# Reshaping an antibody against an FdxN excision factor

The surface this antibody covers combines helices, loops and a little strand, mixing greasy side chains with charged ones. It belongs to the FdxN element excision controlling factor protein of Leptolyngbya sp. NIES-2104. All structures and binding effects here come from prediction, not from experiment.

Target: MSDRRYRNIILGVLQEIVARFQSTDSVRTVPVFDEAHNQYQILEIGWDESGNRIFQPIIHLELLEGKIWIQENVTDIDLAKELLEWDVDASDIVLGLHSPSLRRFSEYAID

Starting antibody Fv: VH: EVKLVESGGGLGQPGGSLRLSCATSGFKFDNYNMNWARQPPGKALEWLGFIGSTYNGETTEYSASVKGRFTISRDNSQGILYLQMNTLRAEDSATYYCARTRNFALDYWGQGTSVTVSS VL: DVLMTQTPLSLPVSLGDQASISCRFSQSSEDPDFNNYLEWYLQKSGQSPKLLIYKVSNRASGVPDRFSGSGSGTDFTLKISRVEAEDLGVYYCFQIFGGLFTFGGGTKLEIK

In silico complex, binder last:
């Protein structure tokens, strides 16, 4: 049950974020949602004003064993807070982008 | 409304013991790491330690100043945090605060309870 | 040992002045993620501390926009653009250091 509900929450949150980070002529914001493997990513793809390559995940969420892992977030969005506002339990959120030693200083799950 | 209320302060004897309580309400207590801090009269705040949430395995960490003498525990069914203070010393005289951890910060604090250890 | 130094210890001001409080470390944490979680607390006379700034620069709920936090690595600053009477009190920085939470020594903001 939590997997289906949490999958829908992840999709809703990330689709809202994609709408905030609209693509430009030189840099596209691309959702990559693999529901079969529970991998949910937002990519930036393109070239910056100096001609440097942009190819990076800006957000990556995983759904693993009933918990939402925040594996990457280079944005200023507080993704854990967003998930809490969508009624995800703090015990089902893992700050995967942080080391295990740092995770124990938050209200989120260590693993 | 989140509330934290400390109690159990008072006079202690050197080498003696006291137990402080922190009654909580207005949040799901067992989801949060909980902390103790203290402030001697006229001095800076000192973090003493914390106890993890149910999902953090209720593990404890302590500052060096109290490790081995103080024990933090919690009663999740009643929403009460405890500080067992053994082997009291005069330098343990302070106002003691409980605080909730949220997002790596201490976002709510109690009003404090005073402990005086006679010399 | 890593030293956490909060300066100044006392900061006399006139109302309406800008104030600046510094929190400095002798070296960065071995785990650099810890450096991104510096907080500021205000303790007014006779009251318990209250969270003011979290994650270096984010204001807690109800904190006026005249408060701003900044910094990275080993150097962090709290600024008050126009000091008001309700801003008086002792300011503390707070961070995870060596796997433990640690408060700075405090800065008393007071009237000249």
């Amino acid at each position: 049950m939590s997997d289906r509900r949490y999958r829908n929450i992840i999709l809703g949150v990330l689709q809202e974020i994609v709408a905030r980070f609209q693509s430009t002529d030189s840099v596209r914001t691309v959702p990559v949602f693999d529901e079969a493997h529970n991998q949910y990513q937002i990519l930036e793809i393109g070239w910056d004003e100096s001609g440097n390559r942009i190819f990076q995940p800006i957000i990556h969420l995983e759904l693993l064993e009933g918990k939402i892992w925040i594996q990457e977030n280079v944005t200023d969005i507080d993704l854990a807070k967003e998930l809490l506002e969508w009624d995800v339990d703090a015990s089902d959120i893992v700050l995967g982008l942080h080391s295990p030693s740092l995770r124990r200083f938050s209200e989120y799950a260590i693993d | 409304e989140v509330k934290l209320v400390e109690s159990g302060g008072g006079l202690g004897q050197p080498g003696g013991s006291l137990r402080l309580s922190c009654a909580t309400s207005g949040f799901k207590f067992d989801n949060y790491n909980m902390n103790w801090a203290r402030q001697p009269p006229g001095k800076a705040l000192e973090w003493l330690g914390f106890i993890g949430s149910t999902y953090n395995g209720e593990t404890t960490e302590y500052s060096a100043s109290v490790k081995g003498r103080f024990t933090i525990s919690r009663d999740n069914s009643q929403g009460i945090l405890y500080l067992q203070m053994n082997t009291l010393r005069a330098e343990d005289s302070a106002t003691y605060y409980c605080a909730r951890t949220r997002n790596f910060a201490l976002d709510y604090w109690g009003q404090g309870t005073s402990v005086t250890v006679s010399s | 040992d890593v030293l956490m130094t909060q300066t100044p210890l006392s900061l006399p001001v006139s109302l309406g002045d800008q104030a600046s409080i510094s929190c400095r470390f002798s070296q960065s944490s071995e785990d650099p993620d810890f450096n991104n979680y510096l907080e500021w607390y205000l303790q007014k006379s006779g009251q318990s501390p209250k969270l003011l700034i979290y994650k270096v620069s984010n204001r807690a709920s109800g904190v006026p926009d005249r408060f701003s936090g900044s910094g990275s690595g080993t150097d962090f600053t709290l600024k008050i653009s126009r000091v008001e009477a309700e801003d008086l009190g002792v300011y503390y920085c707070f961070q995870i250091f060596g796997g433990l939470f640690t408060f700075g020594g405090g800065t008393k903001l007071e009237i000249k």

Numbering is sequential along each chain, and residues marked heavy or light are the antibody's. Each candidate is compared with the incumbent, the best design so far. The first incumbent is the starting antibody, which has no reliable placement on the target.

## Light Ser29Pro + Phe34Leu

Problem: What do a stiffer backbone and one fewer ring do in CDR-L1?

Solution: The candidate scores about level with the incumbent, which stays. Light Leu34 rests against target Leu102, while light Pro29 finds no lasting partner. That greasy contact brings no evident advantage.

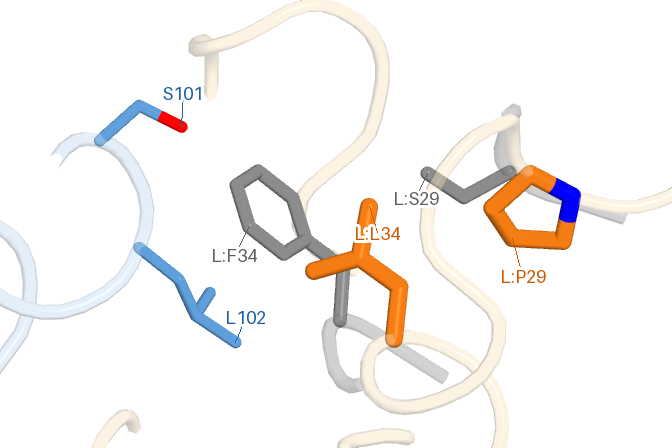
Light Ser29Pro + Phe34Leu by target Ser101 and Leu102, with old side chains gray, new ones orange and target residues blue. Dashes in these pictures mark polar contacts in a single prediction; the text follows the consensus of the predictions, so the two can differ.

## Heavy Asn33Tyr + Arg102Tyr

Problem: How do tyrosines fare in CDR-H1 and CDR-H3?

Solution: The pair is predicted to impair binding and is dropped. Neither design docks convincingly, so contacts cannot explain why.

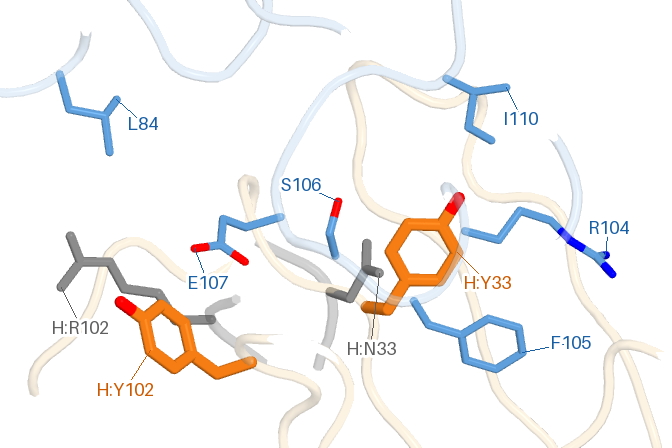
Heavy Asn33Tyr + Arg102Tyr with target Leu84, Arg104, Phe105 and Glu107.

## Heavy Arg102Lys + Phe104His

Problem: What if CDR-H3 keeps its positive charge but takes a more polar ring?

Solution: This candidate scores below the incumbent and is set aside. Its placement is also uncertain, leaving no contacts to interpret.

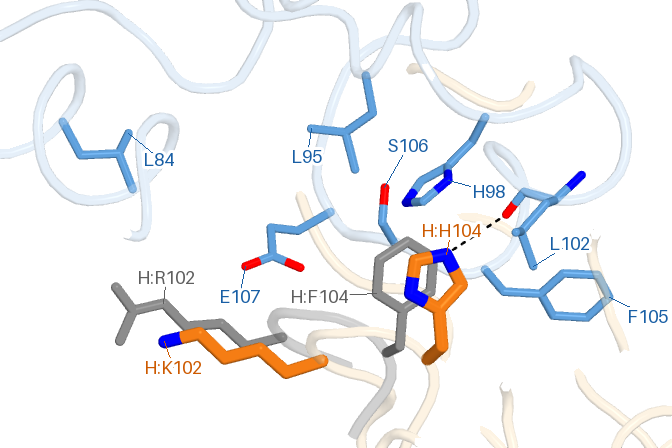
Heavy Arg102Lys + Phe104His with target Leu84, Leu95, His98, Leu102 and Phe105.

## Heavy Asn31His + light Tyr37Phe

Problem: What follows when CDR-H1 gains an imidazole and CDR-L1 loses a hydroxyl?

Solution: The substitutions are predicted to improve binding, and both are carried forward. A credible pose emerges, with light Phe37 against target His98 and Leu102, and heavy His31 just grazing target Glu107. A plain ring may suit that patch better than a phenol, although neither substitution is tested alone.

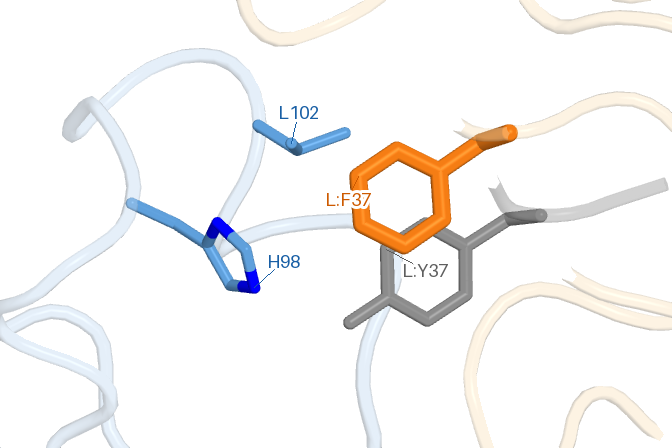
Light Tyr37Phe beside target His98 and Leu102.

## Heavy Phe50Ala + Phe104Tyr

Problem: What comes of removing a ring from CDR-H2 and adding a hydroxyl to CDR-H3?

Solution: Predicted binding diminishes sharply, so the incumbent holds. In the incumbent, heavy Phe50 leans on target Phe105, and heavy Phe104 nestles among target Leu95, His98, Leu102, Phe105 and Ser106. The candidate has no dependable pose. Lost nonpolar surface, a poorly accommodated hydroxyl or both could be responsible.

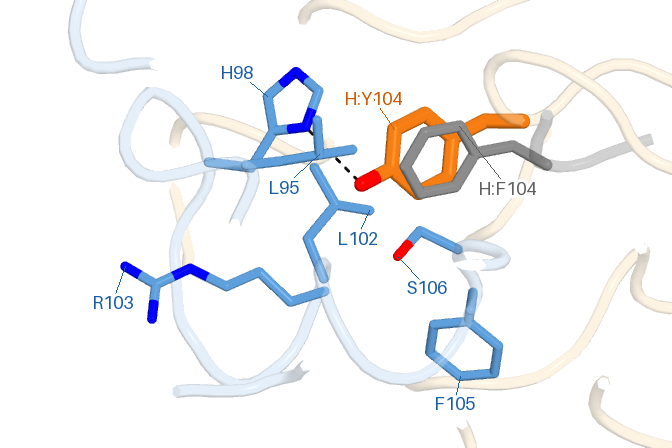
Heavy Phe104Tyr among target Leu95, His98, Leu102 and Phe105.

## Heavy Phe104Glu

Problem: How does an acid compare with the ring at this CDR-H3 position?

Solution: It scores far below the incumbent and is discarded. The ring's contacts around target Leu95, Leu102 and Phe105 give way to an uncertain placement. Burying a carboxylate among greasy residues is costly, and a preference for a nonpolar ring would also fit the histidine and tyrosine candidates.

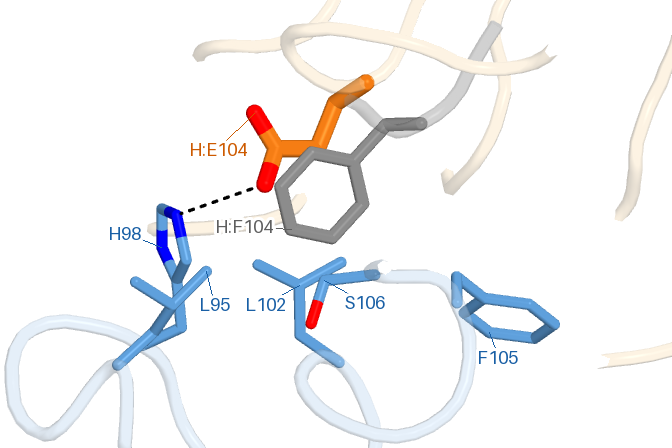
Heavy Phe104Glu among target Leu95, His98, Leu102 and Phe105.

## Heavy His31Lys + light Phe101Val

Problem: What happens with a lysine in CDR-H1 and a smaller hydrophobe in CDR-L3?

Solution: The combination is predicted to be harmful and is not kept. Heavy His31 only brushes target Glu107 in the incumbent, whereas light Phe101 lies against target Phe105. The candidate no longer docks reliably. Losing the aromatic contact is a plausible cause, but the lysine may contribute.

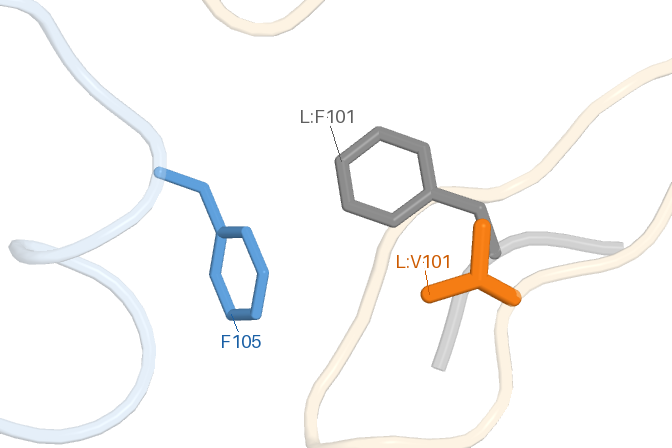
Light Phe101Val near target Phe105, with the variant overlaid on the earlier design's pose.

## Heavy Ser53Val

Problem: What does exchanging a small polar side chain for a branched, nonpolar one do in CDR-H2?

Solution: It is predicted to boost binding greatly, giving a new incumbent. Yet neither serine nor valine holds a steady target contact here.

The changes lie elsewhere. Heavy Tyr55 now meets target Glu107 and Tyr108 and hydrogen-bonds to the Glu107 backbone. Heavy Asn56 loses its bond to the target Arg104 backbone, and heavy Arg102 no longer sits close to the like charge of target Lys81. Valine probably acts indirectly, by shaping its loop.

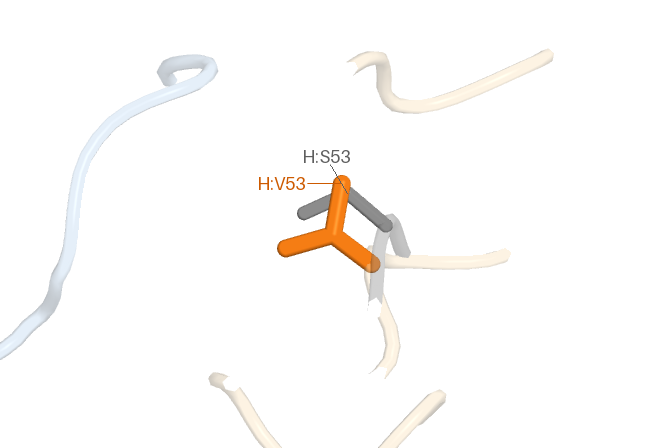
Heavy Ser53Val, with no target residue close enough to be drawn.

## Light Phe37Asn

Problem: How does a small amide serve at this CDR-L1 position?

Solution: The candidate scores below the incumbent, so phenylalanine stays. Where the ring covers target His98 and Leu102, asparagine scarcely reaches Leu102. Heavy Tyr32 also loses contact with target Glu107. Taken with the original tyrosine, this suggests a preference for nonpolar bulk.

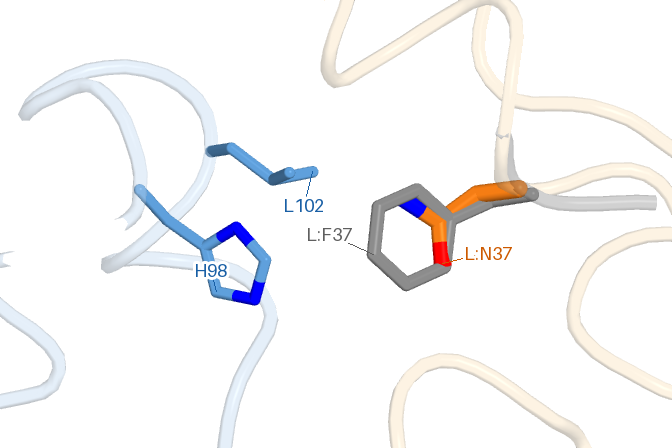
Light Phe37Asn beside target His98 and Leu102.

## Heavy Asn56Lys + Asn103Arg

Problem: What is the effect of long, positive side chains in CDR-H2 and CDR-H3?

Solution: Together they are predicted to be helpful, and both join the incumbent. Heavy Asn56 hydrogen-bonds to the backbone of target Tyr108 and Ile110 and touches Ala109 and Ile110. Lysine instead bonds to the backbone of target Arg103, Ser106 and Tyr108, lying against Tyr108.

Heavy position 103 trades a bond from its own backbone to target Glu107 for one to the target Asp76 backbone, plus contact with Asp78. Heavy Asn33 shifts its bonds from target Arg104 and Ser106 to Phe105 and Glu107, while heavy Tyr32 loses a contact with Glu107. Long hydrogen-bond donors seem to suit the exposed backbone, though the credit cannot be divided.

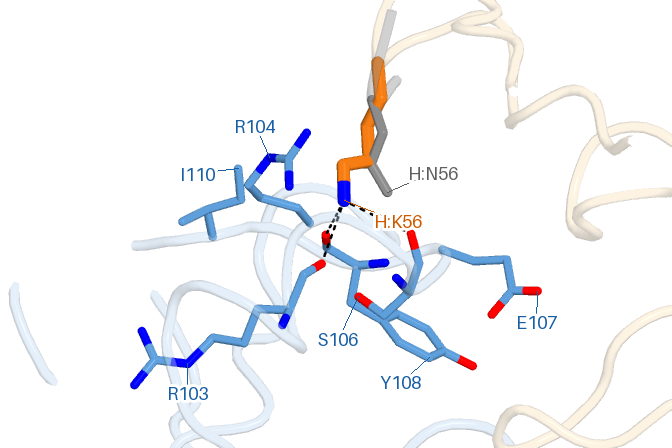
Heavy Asn56Lys with target Arg103, Ser106, Tyr108 and Ile110, the old binder overlaid on the new pose.

## Light Ser29Pro + Phe97Thr

Problem: What does proline in CDR-L1 do alongside threonine in CDR-L3?

Solution: The pair is predicted to be harmless but no improvement, so it is left behind. Neither position engages the target steadily, before or after, which may explain the tolerance. Heavy Tyr55 gains a bond to the target Tyr108 backbone without evident benefit.

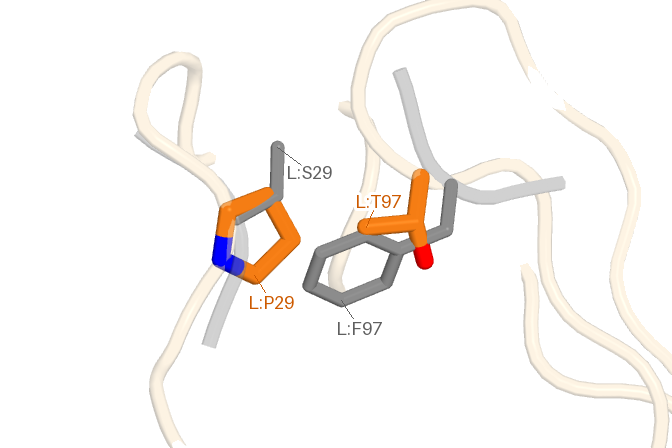
Light Ser29Pro + Phe97Thr, with no target residue near enough to be drawn.

## Heavy Asn33Tyr + Arg102Lys

Problem: How do a larger CDR-H1 residue and a different CDR-H3 base fare together?

Solution: They are predicted to impair binding severely and are rejected. Heavy Arg102 forms a salt bridge with target Asp78, despite lying against target Lys81, but lysine makes only glancing contact with Asp78.

Heavy Tyr33 replaces asparagine's bonds to target Phe105 and Glu107 with bonds to the Arg104 and Ser106 backbone, and rests against Phe105, Ser106 and Glu107. Heavy Tyr55 loses its packing with target Tyr108. The broken salt bridge and the added bulk are both suspects.

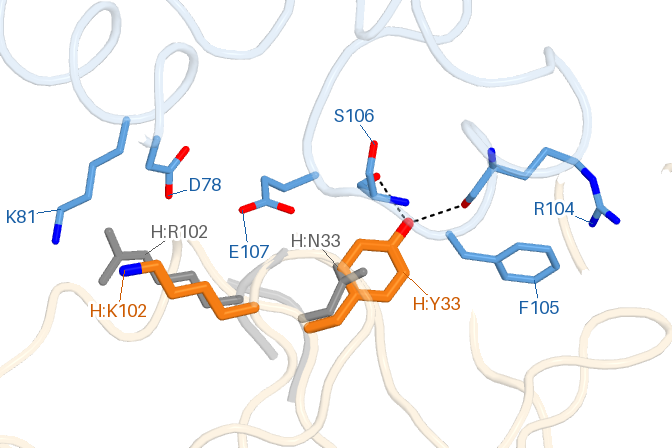
Heavy Asn33Tyr + Arg102Lys with target Asp78, Lys81, Phe105 and Glu107.

## Heavy Val53Lys + Tyr55Ile

Problem: What if CDR-H2 takes another charge and swaps a phenol for an aliphatic group?

Solution: The candidate scores far below the incumbent, which stands. By now heavy Val53 touches target Glu107. Heavy Tyr55 lies along target Ala90, Ser91, Glu107 and Tyr108, bonding to the backbone of Ala90, Glu107 and Ala109. The candidate has no trustworthy pose. Isoleucine's side chain cannot hydrogen-bond, which may matter, and lysine may disturb the loop.

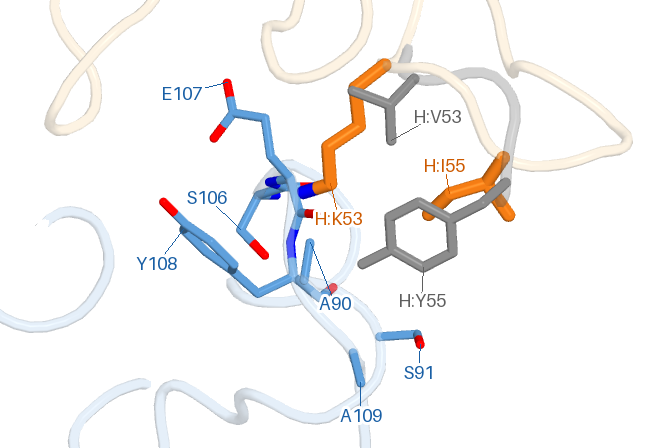
Heavy Val53Lys + Tyr55Ile near target Ala90, Ser91, Glu107 and Tyr108, with the variant overlaid on the earlier design's pose.

## Heavy Val53Tyr + light Gly99Val

Problem: What does extra bulk do in CDR-H2 and CDR-L3?

Solution: It is predicted to diminish binding greatly, and the incumbent remains. Heavy Val53's contact with target Glu107 and light Gly99's faint touch on target Phe105 give way to an unresolved placement. Either larger side chain might crowd the interface or distort its loop.

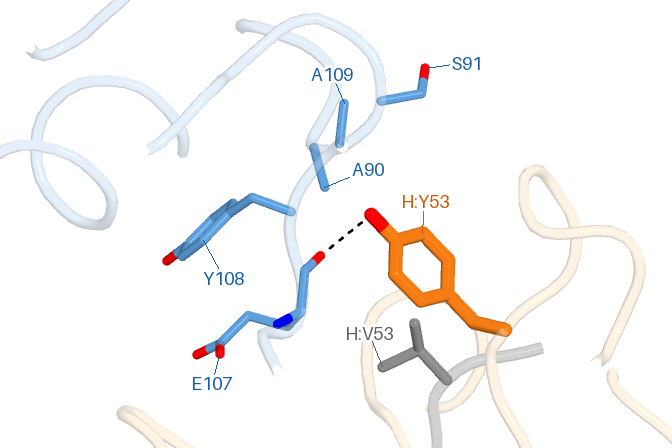
Heavy Val53Tyr near target Ala90, Ser91, Glu107 and Tyr108.

## The final design and the target's preferences

The overall best carries heavy Asn31His + Ser53Val + Asn56Lys + Asn103Arg and light Tyr37Phe. It scores far above the start, with a confidently predicted interface.

Final antibody: VH: EVKLVESGGGLGQPGGSLRLSCATSGFKFDHYNMNWARQPPGKALEWLGFIGVTYKGETTEYSASVKGRFTISRDNSQGILYLQMNTLRAEDSATYYCARTRRFALDYWGQGTSVTVSS VL: DVLMTQTPLSLPVSLGDQASISCRFSQSSEDPDFNNFLEWYLQKSGQSPKLLIYKVSNRASGVPDRFSGSGSGTDFTLKISRVEAEDLGVYYCFQIFGGLFTFGGGTKLEIK

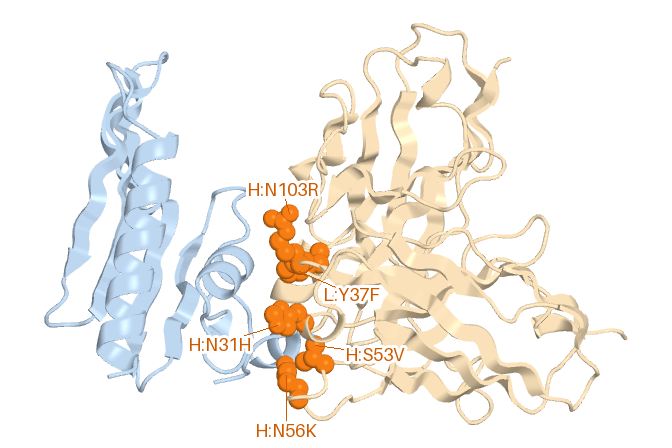
The whole final complex, with the target pale blue, the binder pale orange and side chains that differ from the start as orange spheres.

The predictions favor nonpolar rings over target Leu95, His98, Leu102 and Phe105. Heavy Phe104 and light Phe37 have the most direct support, joined by heavy Phe50 and light Phe34, where leucine seems tolerated. Nearby, light Asp31 and Asp33 hydrogen-bond to target Ser99, and light Asp33 also to His98.

Along target Arg103 to Ala109, the models favor partners for the backbone: compact heavy Asn33, aromatic heavy Tyr55 and long heavy Lys56, with small, branched heavy Val53 apparently supporting its loop. Around target Asp76 and Asp78, they favor arginines at heavy 102 and 103.

The clearest things to avoid are an acid at heavy 104 and a small polar residue at light 37. On evidence from paired substitutions only, the predictions also discourage enlarging heavy 33, heavy 53 or light 99, shrinking heavy 50 or light 101, and replacing heavy Tyr55 or Arg102.